The target is a bacterial TerD domain-containing protein.

Target sequence: MSVTLAKGGNVSLSKQAPNLTKVAVGLGWDVRTTTGADYDLDASALACGPNLKVLSDQHFVFYNNLRSPEGTIEHTGDNLTGEGEGDDEVVNVDLAATPPTITNIFFAVSIHDADARGQSFGQIRNAFIRVVDQQTGAELARYDLTEDASTETAMIFGELYRHGGEWKFRAIGQGYASGLAGIARDYGVNV

Starting minibinder sequence: MLERFQAALARLMNHPEISLMGRYELFLRLARQVPDPEPAWALTKVQKRAARPDWREFAARTVGPFLETPAGRRFVEEFERAVQ

In silico complex, binder last:
């Protein structure tokens, strides 16, 4: 039973799936084909402690760093076309094996080399993030982004976080004109 | 030229003094200097796959012919210098 969230909303994944161990965080989007320009979007994850900064540069998981040091967060690969067949990119998270020092995992999507190509989220449609129980295949939570993001080249879509002994998901939808590097810097990654 | 490019990219991705984001930004800066936008874009696609096991084969397919052009040779020479 999936919970569709509005921006800023949250849900307990642990209450929805009491035996939850592993999730697949799916991120998807459509690129307006009438623009004529190729878009290349990338998913990334930032595994943070209570200060909301990454524990290390290696806790920034993206296409040049596919797996967190603990092995609990894995980027499954780049989708070069962005075509909609469900999730365009997937980040796998082993919640049960995640150490208590990681309290928040943020998920972002960025447009590769956007500034050089004059690209922005203003030309992206049907962007979403969803959380899927890997054992059952059930979608637990979903957030469909409706943000007007004509100046942003990267966005934080949502986060997995601990609260009261549970794992929860929060819809975020915060854009960055400064792109992936801006997100990385804000979350404590050396840039 | 392909083998030199592949060695330089491997060196970048394992560079002891360049941060993860720094590797990304250094490569993009060099790729933007390539005047033809098609090979410039192709180079960035190869860099994006550099952490994947099949990246050398992808590079051969994607940018191999470009690397044998004068612009490609200049790119490789500049890239090698940048990752020393």
């Amino acid at each position: 039973m999936s919970v569709t969230l509005a921006k800023g909303g949250n849900v307990s994944l642990s209450k929805q799936a009491p035996n939850l161990t592993k999730v697949a965080v799916g991120l998807g989007w459509d690129v307006r084909t009438t623009t004529g320009a190729d878009y290349d979007l990338d998913a990334s994850a930032l595994a943070c402690g209570p200060n909301l900064k990454v524990l290390s540069d290696q806790h920034f998981v993206f296409y040049n760093n596919l797996r967190s040091p603990e092995g609990t967060i894995e980027h499954t690969g780049d989708n070069l076309t962005g075509e909609g067949e469900g999730d365009d990119e997937v980040v796998n998270v082993d919640l049960a094996a995640t150490p208590p020092t990681i309290t928040n995992i943020f998920f972002a999507v960025s447009i590769h080399d956007a500034d050089a190509r004059g690209q922005s989220f203003g030309q992206i449609r049907n962007a979403f993030i969803r959380v899927v129980d890997q054992q059952t295949g059930a979608e637990l939570a979903r957030y469909d982004l409706t943000e007007d993001a004509s100046t942003e080249t990267a966005m934080i879509f949502g986060e997995l976080y601990r609260h009261g002994g549970e794992w929860k998901f929060r819809a975020i939808g915060q854009g960055y004109a400064s792109g992936l590097a801006g997100i990385a810097r804000d979350y404590g990654v050396n840039v | 030229m392909l083998e030199r490019f592949q060695a330089a990219l491997a060196r970048l991705m394992n560079h002891p003094e360049i941060s993860l984001m720094g590797r990304y930004e250094l490569f993009l800066r060099l790729a933007r200097q390539v005047p033809d936008p098609e090979p410039a874009w192709a180079l960035t696609k190869v860099q994006k796959r550099a952490a994947r096991p099949d990246w050398r084969e992808f590079a051969a397919r994607t940018v191999g012919p470009f690397l044998e052009t004068p612009a490609g040779r200049r790119f490789v020479e500049e890239f090698e210098r940048a990752v020393q």

All structures and binding changes here are computed rather than measured, reflecting how a structure prediction model judges each variant's interface.

## Mutant 1: K45R

With K45R, the binder ranks about the same as the starting design, which remains the baseline. K45, on the binder's third helix, lies against target D40 and forms a salt bridge with it. Arginine keeps the bridge but loses the close packing, while binder T44 gains a backbone hydrogen bond to target H112. Either positive side chain seems to suit this acidic neighbor.

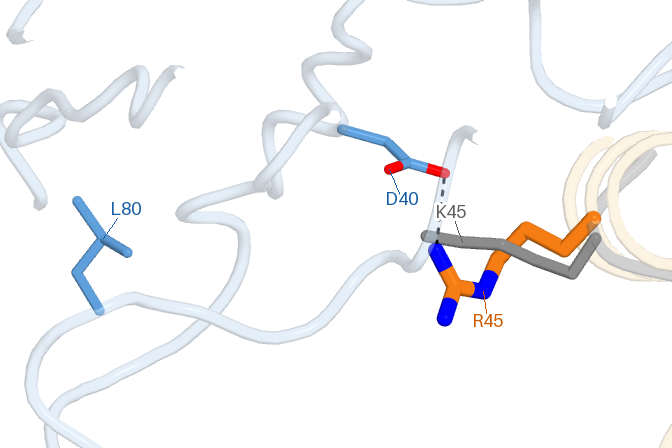
K45R near target D40 and L80, with the old side chain in gray, the new one in orange and target residues in blue. Each close-up shows one of several predicted models, with close polar atoms joined by dashes; some don't hold up in repeat predictions, and the text doesn't count them.

## Mutant 2: K48N

Predicted affinity falls sharply with K48N. In the baseline, K48 reaches from helix 3 to form salt bridges with target D40, D42 and D78, and rests against target Y63 and H112. Asparagine is shorter and neutral, so it probably can neither reach across this acidic cluster nor balance its charge. The model cannot place the mutant reliably, and lysine stays.

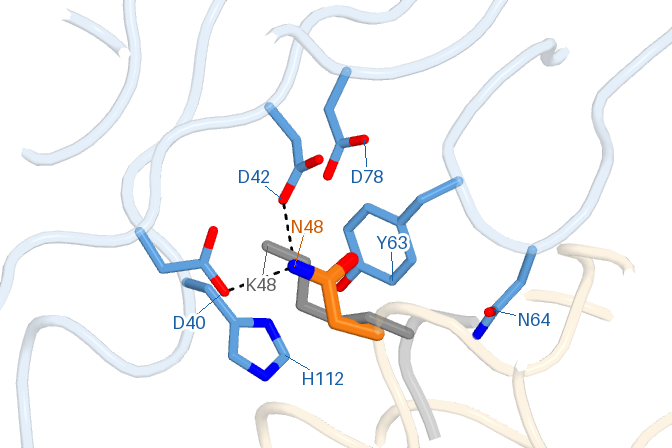
K48N among target D40, D42, Y63, D78 and H112.

## Mutant 3: M13L/R32L

The double replacement M13L/R32L underperforms in silico and is dropped. M13, on binder helix 1, touches target N64, while R32, on helix 2, pairs with the charge of target D113 and contacts A116. Leucine cannot form that salt bridge, which is a plausible cost. However, the mutant's pose is uncertain, and either replacement could be responsible.

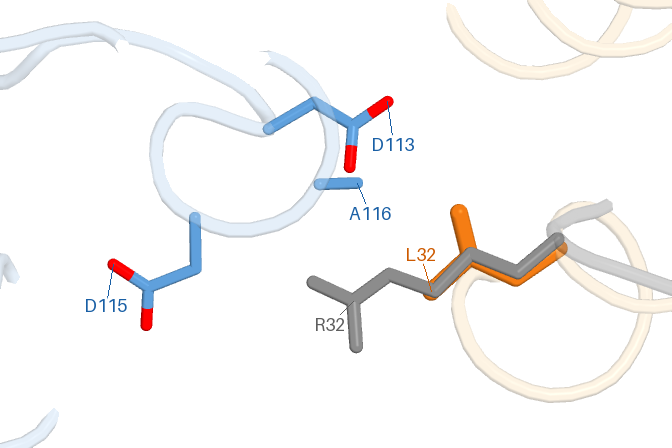
R32L beside target D113, D115 and A116.

## Mutant 4: K48I

K48I is predicted to bind far worse than the baseline and is not kept. Isoleucine offers a hydrocarbon surface, as the stem of lysine does, but has no charged tip for target D40, D42 and D78. No dependable pose emerges. Since a polar and a nonpolar substitute both fare badly, lysine's charge and reach are likely what matter.

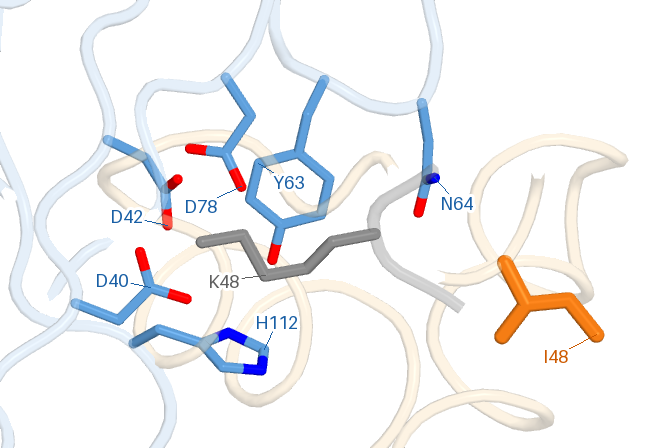
K48I laid onto the baseline's pose, with target D40, D42, Y63, D78 and H112.

## Mutant 5: Q47L/A51D

By the model, Q47L/A51D is less likely to bind, so the baseline stands. Binder Q47, on helix 3, hydrogen-bonds to target N64 through both backbone and side chain. A51, in the following loop, nestles against target N64 and L66. Leucine has no side-chain hydrogen bonding group, and aspartate would bring a charge next to the nonpolar L66. Either could hurt, but the new contacts cannot be read from so uncertain a complex.

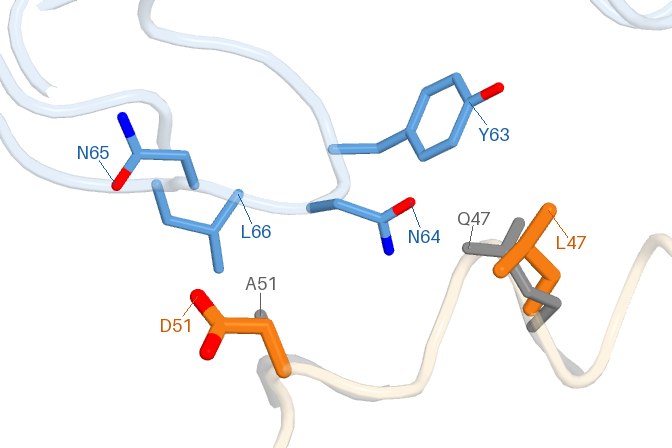
Q47L/A51D alongside target Y63, N64, N65 and L66.

## Mutant 6: E25R/A50R

E25R/A50R ranks worse and is set aside. Both binder positions lie at the margin of the interface: E25 on helix 2 grazes target A181 and V191, and A50 on helix 3 only just reaches target N64. Those faint contacts do not explain the decline, and the mutant has no trustworthy pose. Adding positive charge is evidently not enough to favor this aspartate-rich site.

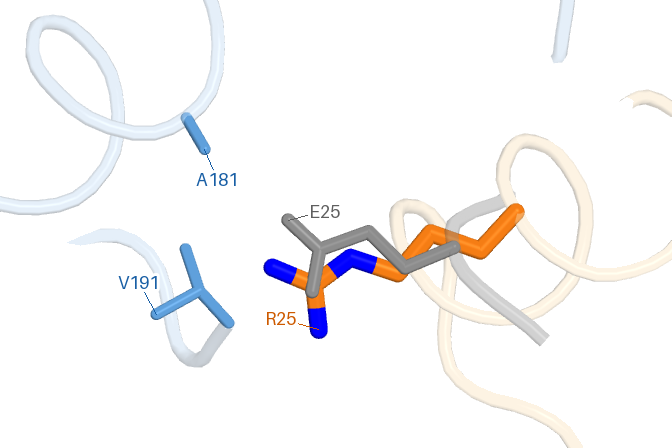
E25R near target A181 and V191.

## Mutant 7: M21V

M21V outperforms the starting design in silico and becomes the baseline. On binder helix 2, methionine covers a hydrophobic patch made of target F60, A181, A184 and V191. Valine keeps only F60 and V191. Meanwhile, binder Y24 trades its packing against target Y63 for a hydrogen bond to the backbone of target A181, and binder T44 gains a backbone hydrogen bond to target H112. The benefit may come from this resettling of the interface, since valine itself touches less.

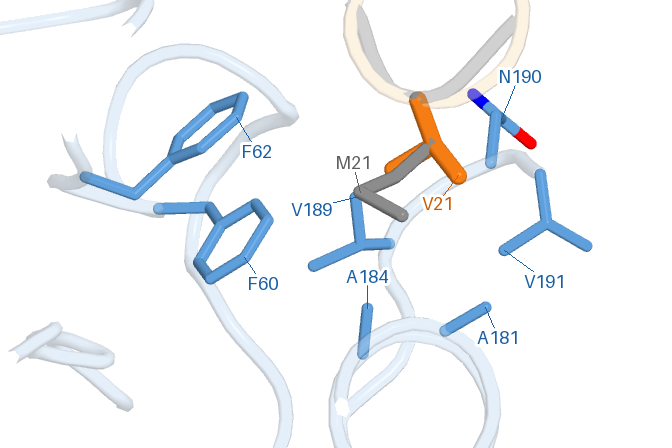
M21V facing target F60, A181, A184 and V191.

## Mutant 8: Q47L

On its own, Q47L is predicted to bind worse than the new baseline, which therefore stays. The backbone hydrogen bond to target N64 survives, but the side-chain bond disappears with glutamine's amide. Binder R52 also loses contact with target G77. These losses plausibly account for the decline.

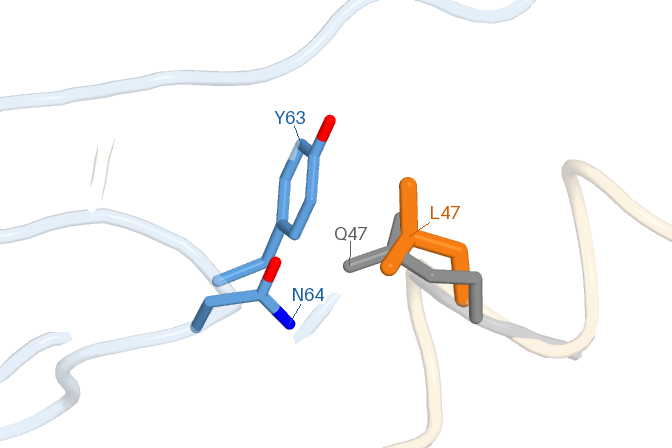
Q47L next to target Y63 and N64.

## Mutant 9: Y24R/Q47L

With Y24R/Q47L, predicted affinity rises greatly, and both replacements join M21V in the baseline. On helix 2, Y24's hydrogen bond to the backbone of target A181 gives way to an arginine that hydrogen-bonds to target Y63 and lies against Y63 and L180. L47 again holds target N64 through its backbone alone. Binder L28 and R52 lose their packing against target D113 and G77, respectively.

This mutant differs from the previous one only by Y24R, so the gain can be traced to arginine. Its long stem and polar tip probably suit Y63, which offers both a ring to lean on and a hydrogen bonding partner.

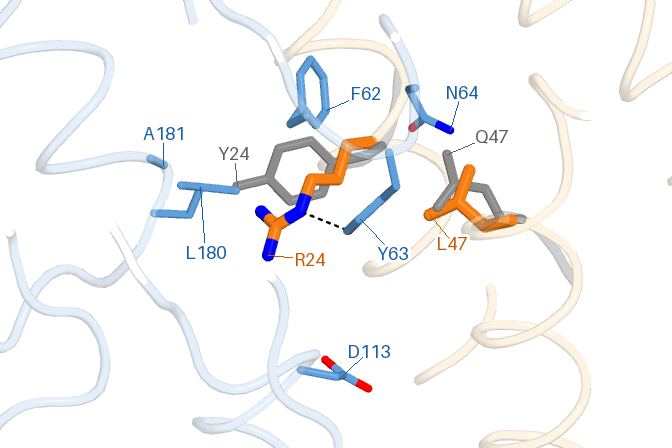
Y24R/Q47L with target Y63, N64, L180 and A181.

## Mutant 10: V21F

V21F leaves predicted binding essentially unchanged, and valine is retained. Phenylalanine keeps the contacts with target F60 and V191 and spreads onto L180, A181 and A184, while binder R52 loses its hydrogen bond to the backbone of target T76. The patch seems to have room for a large ring, but covering more of it brings no net reward.

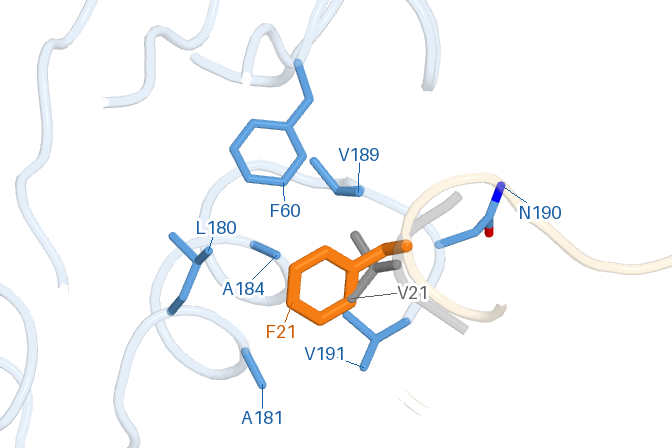
V21F against target F60, L180, A181, A184 and V191.

## Mutant 11: K48N

Made on the current baseline, K48N ranks far worse and is discarded. Here lysine is wedged among target D40, D42, Y63 and H112, with salt bridges to D40, D42 and D78. With asparagine, the model again finds no convincing way to dock the binder. The gains on helix 2 apparently cannot make up for losing this anchor.

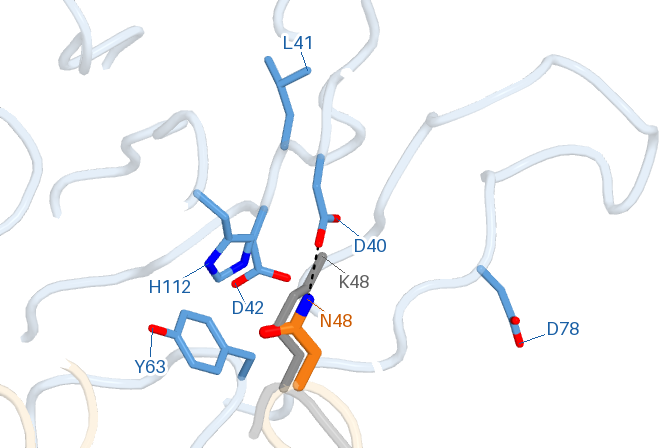
K48N surrounded by target D40, L41, D42, Y63, D78 and H112.

## Mutant 12: W41R

W41R makes the binder less likely to bind, by the model, so tryptophan stays. Its broad ring, on helix 3, lies against target D40, H112 and R117. Arginine keeps only the R117 contact, bringing like charges together. Binder K45 loses its salt bridge to target D40, binder T44 shifts a hydrogen bond from target H112 to R117, and binder L28 regains contact with target D113. Repulsion and lost packing probably outweigh the additions.

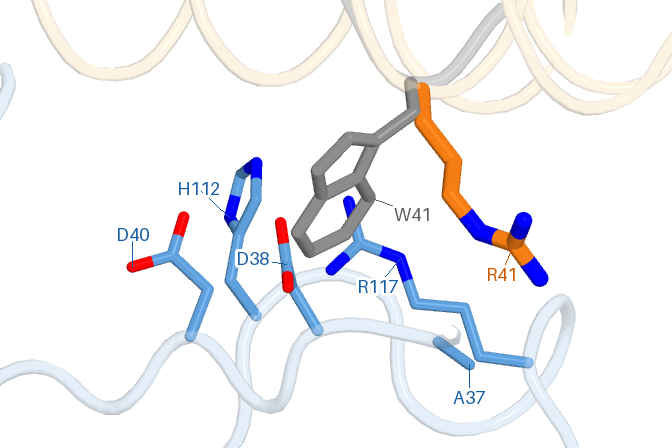
W41R near target D40, H112 and R117.

## Mutant 13: L47H/K48Y

L47H/K48Y underperforms by a wide margin in silico and is not carried forward. Binder L47 contributes a backbone hydrogen bond to target N64, which histidine could in principle keep. Tyrosine, however, cannot reproduce K48's salt bridges to the target's aspartates. The earlier K48 mutants make that the likelier cause, though the pose is unresolved and histidine's share is unknown.

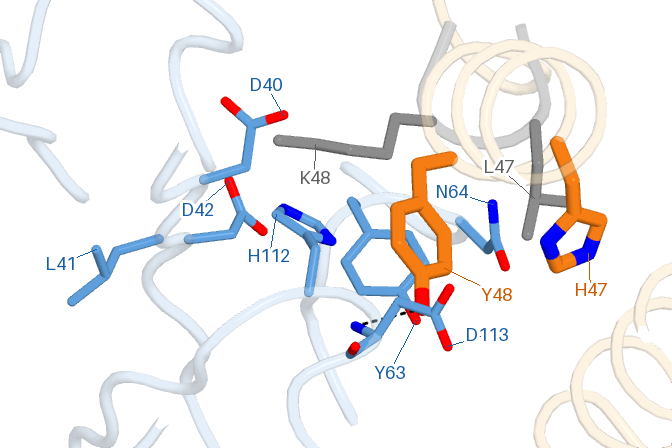
L47H/K48Y with target D40, D42, Y63, N64 and H112.

## Mutant 14: L20V/L47G

Predicted affinity falls steeply for L20V/L47G, leaving the baseline in place. On binder helix 2, L20 contacts target D57, F62 and N65, and the shorter valine no longer reaches N65. G47 preserves the backbone bond to target N64, and binder R24 picks up target F62. These modest changes hardly explain so large a drop. Glycine may destabilize helix 3, but neither replacement is tested alone.

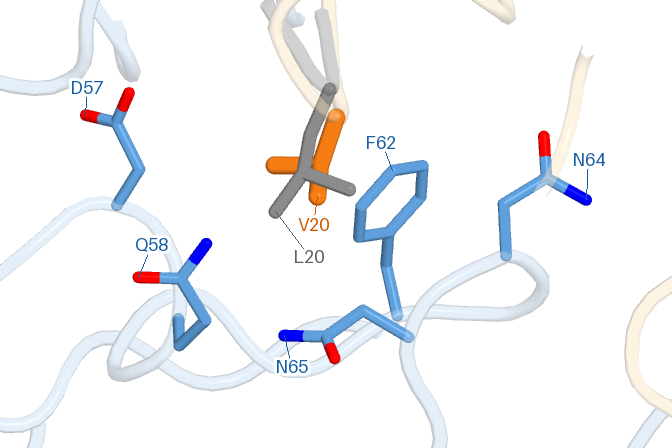
L20V beside target D57, F62 and N65.

## Mutant 15: V21F/R52Q

V21F/R52Q ranks about level with the baseline and is not adopted. Phenylalanine again extends over target L180, A181 and A184, while binder R24 loses touch with L180. In the loop after helix 3, R52 leans on target L66 and hydrogen-bonds to the backbone of T76, whereas glutamine merely brushes target L66, G77 and D78. Since V21F alone is also neutral, R52 appears dispensable, at least alongside F21.

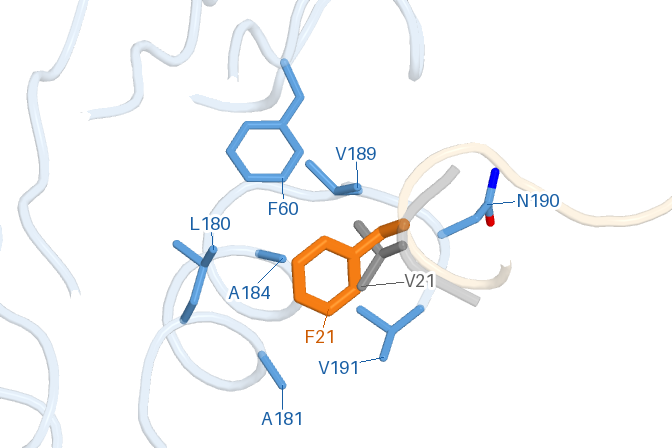
V21F with target F60, L180, A181, A184 and V191.

## The final design

The best design overall is mutant 9, which carries M21V/Y24R/Q47L. It is predicted to bind far better than the starting design, and its interface is modelled with confidence.

Final sequence: MLERFQAALARLMNHPEISLVGRRELFLRLARQVPDPEPAWALTKVLKRAARPDWREFAARTVGPFLETPAGRRFVEEFERAVQ

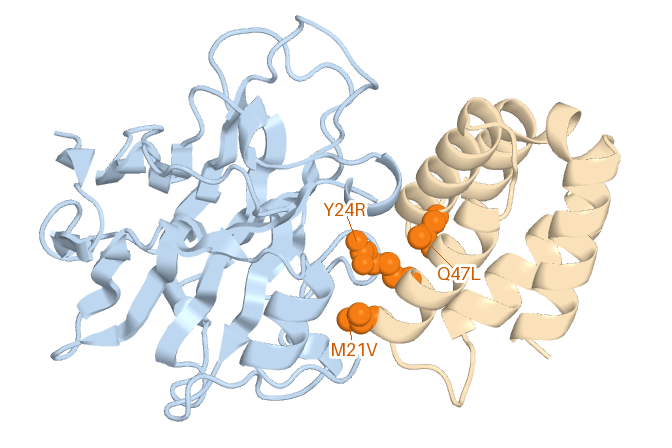
The whole final complex, with the target in pale blue, the binder in pale orange and side chains that differ from the start as orange spheres.

## What this target wants

Above all, the predictions favor lysine at binder position 48, facing target D40, D42 and D78. On the same helix, they favor tryptophan over arginine at 41 and accept either lysine or arginine at 45. On helix 2, arginine at 24 gives the largest gain, apparently by engaging target Y63 and L180. Position 21 suits a hydrophobic side chain against target F60 and V191, with valine ahead of methionine and phenylalanine comparable to valine.

Leucine at 47 is carried along with Y24R. Compared directly, glutamine ranks better, although it is never tested together with R24. Binder M13, L20, R32 and A51 are sensible to keep, but the evidence for them comes only from paired replacements.

The predictions disfavor neutral substitutes for K48, a positive charge at 41 beside target R117, added arginines at 25 and 50 together, and a shorter side chain at 20 combined with glycine at 47.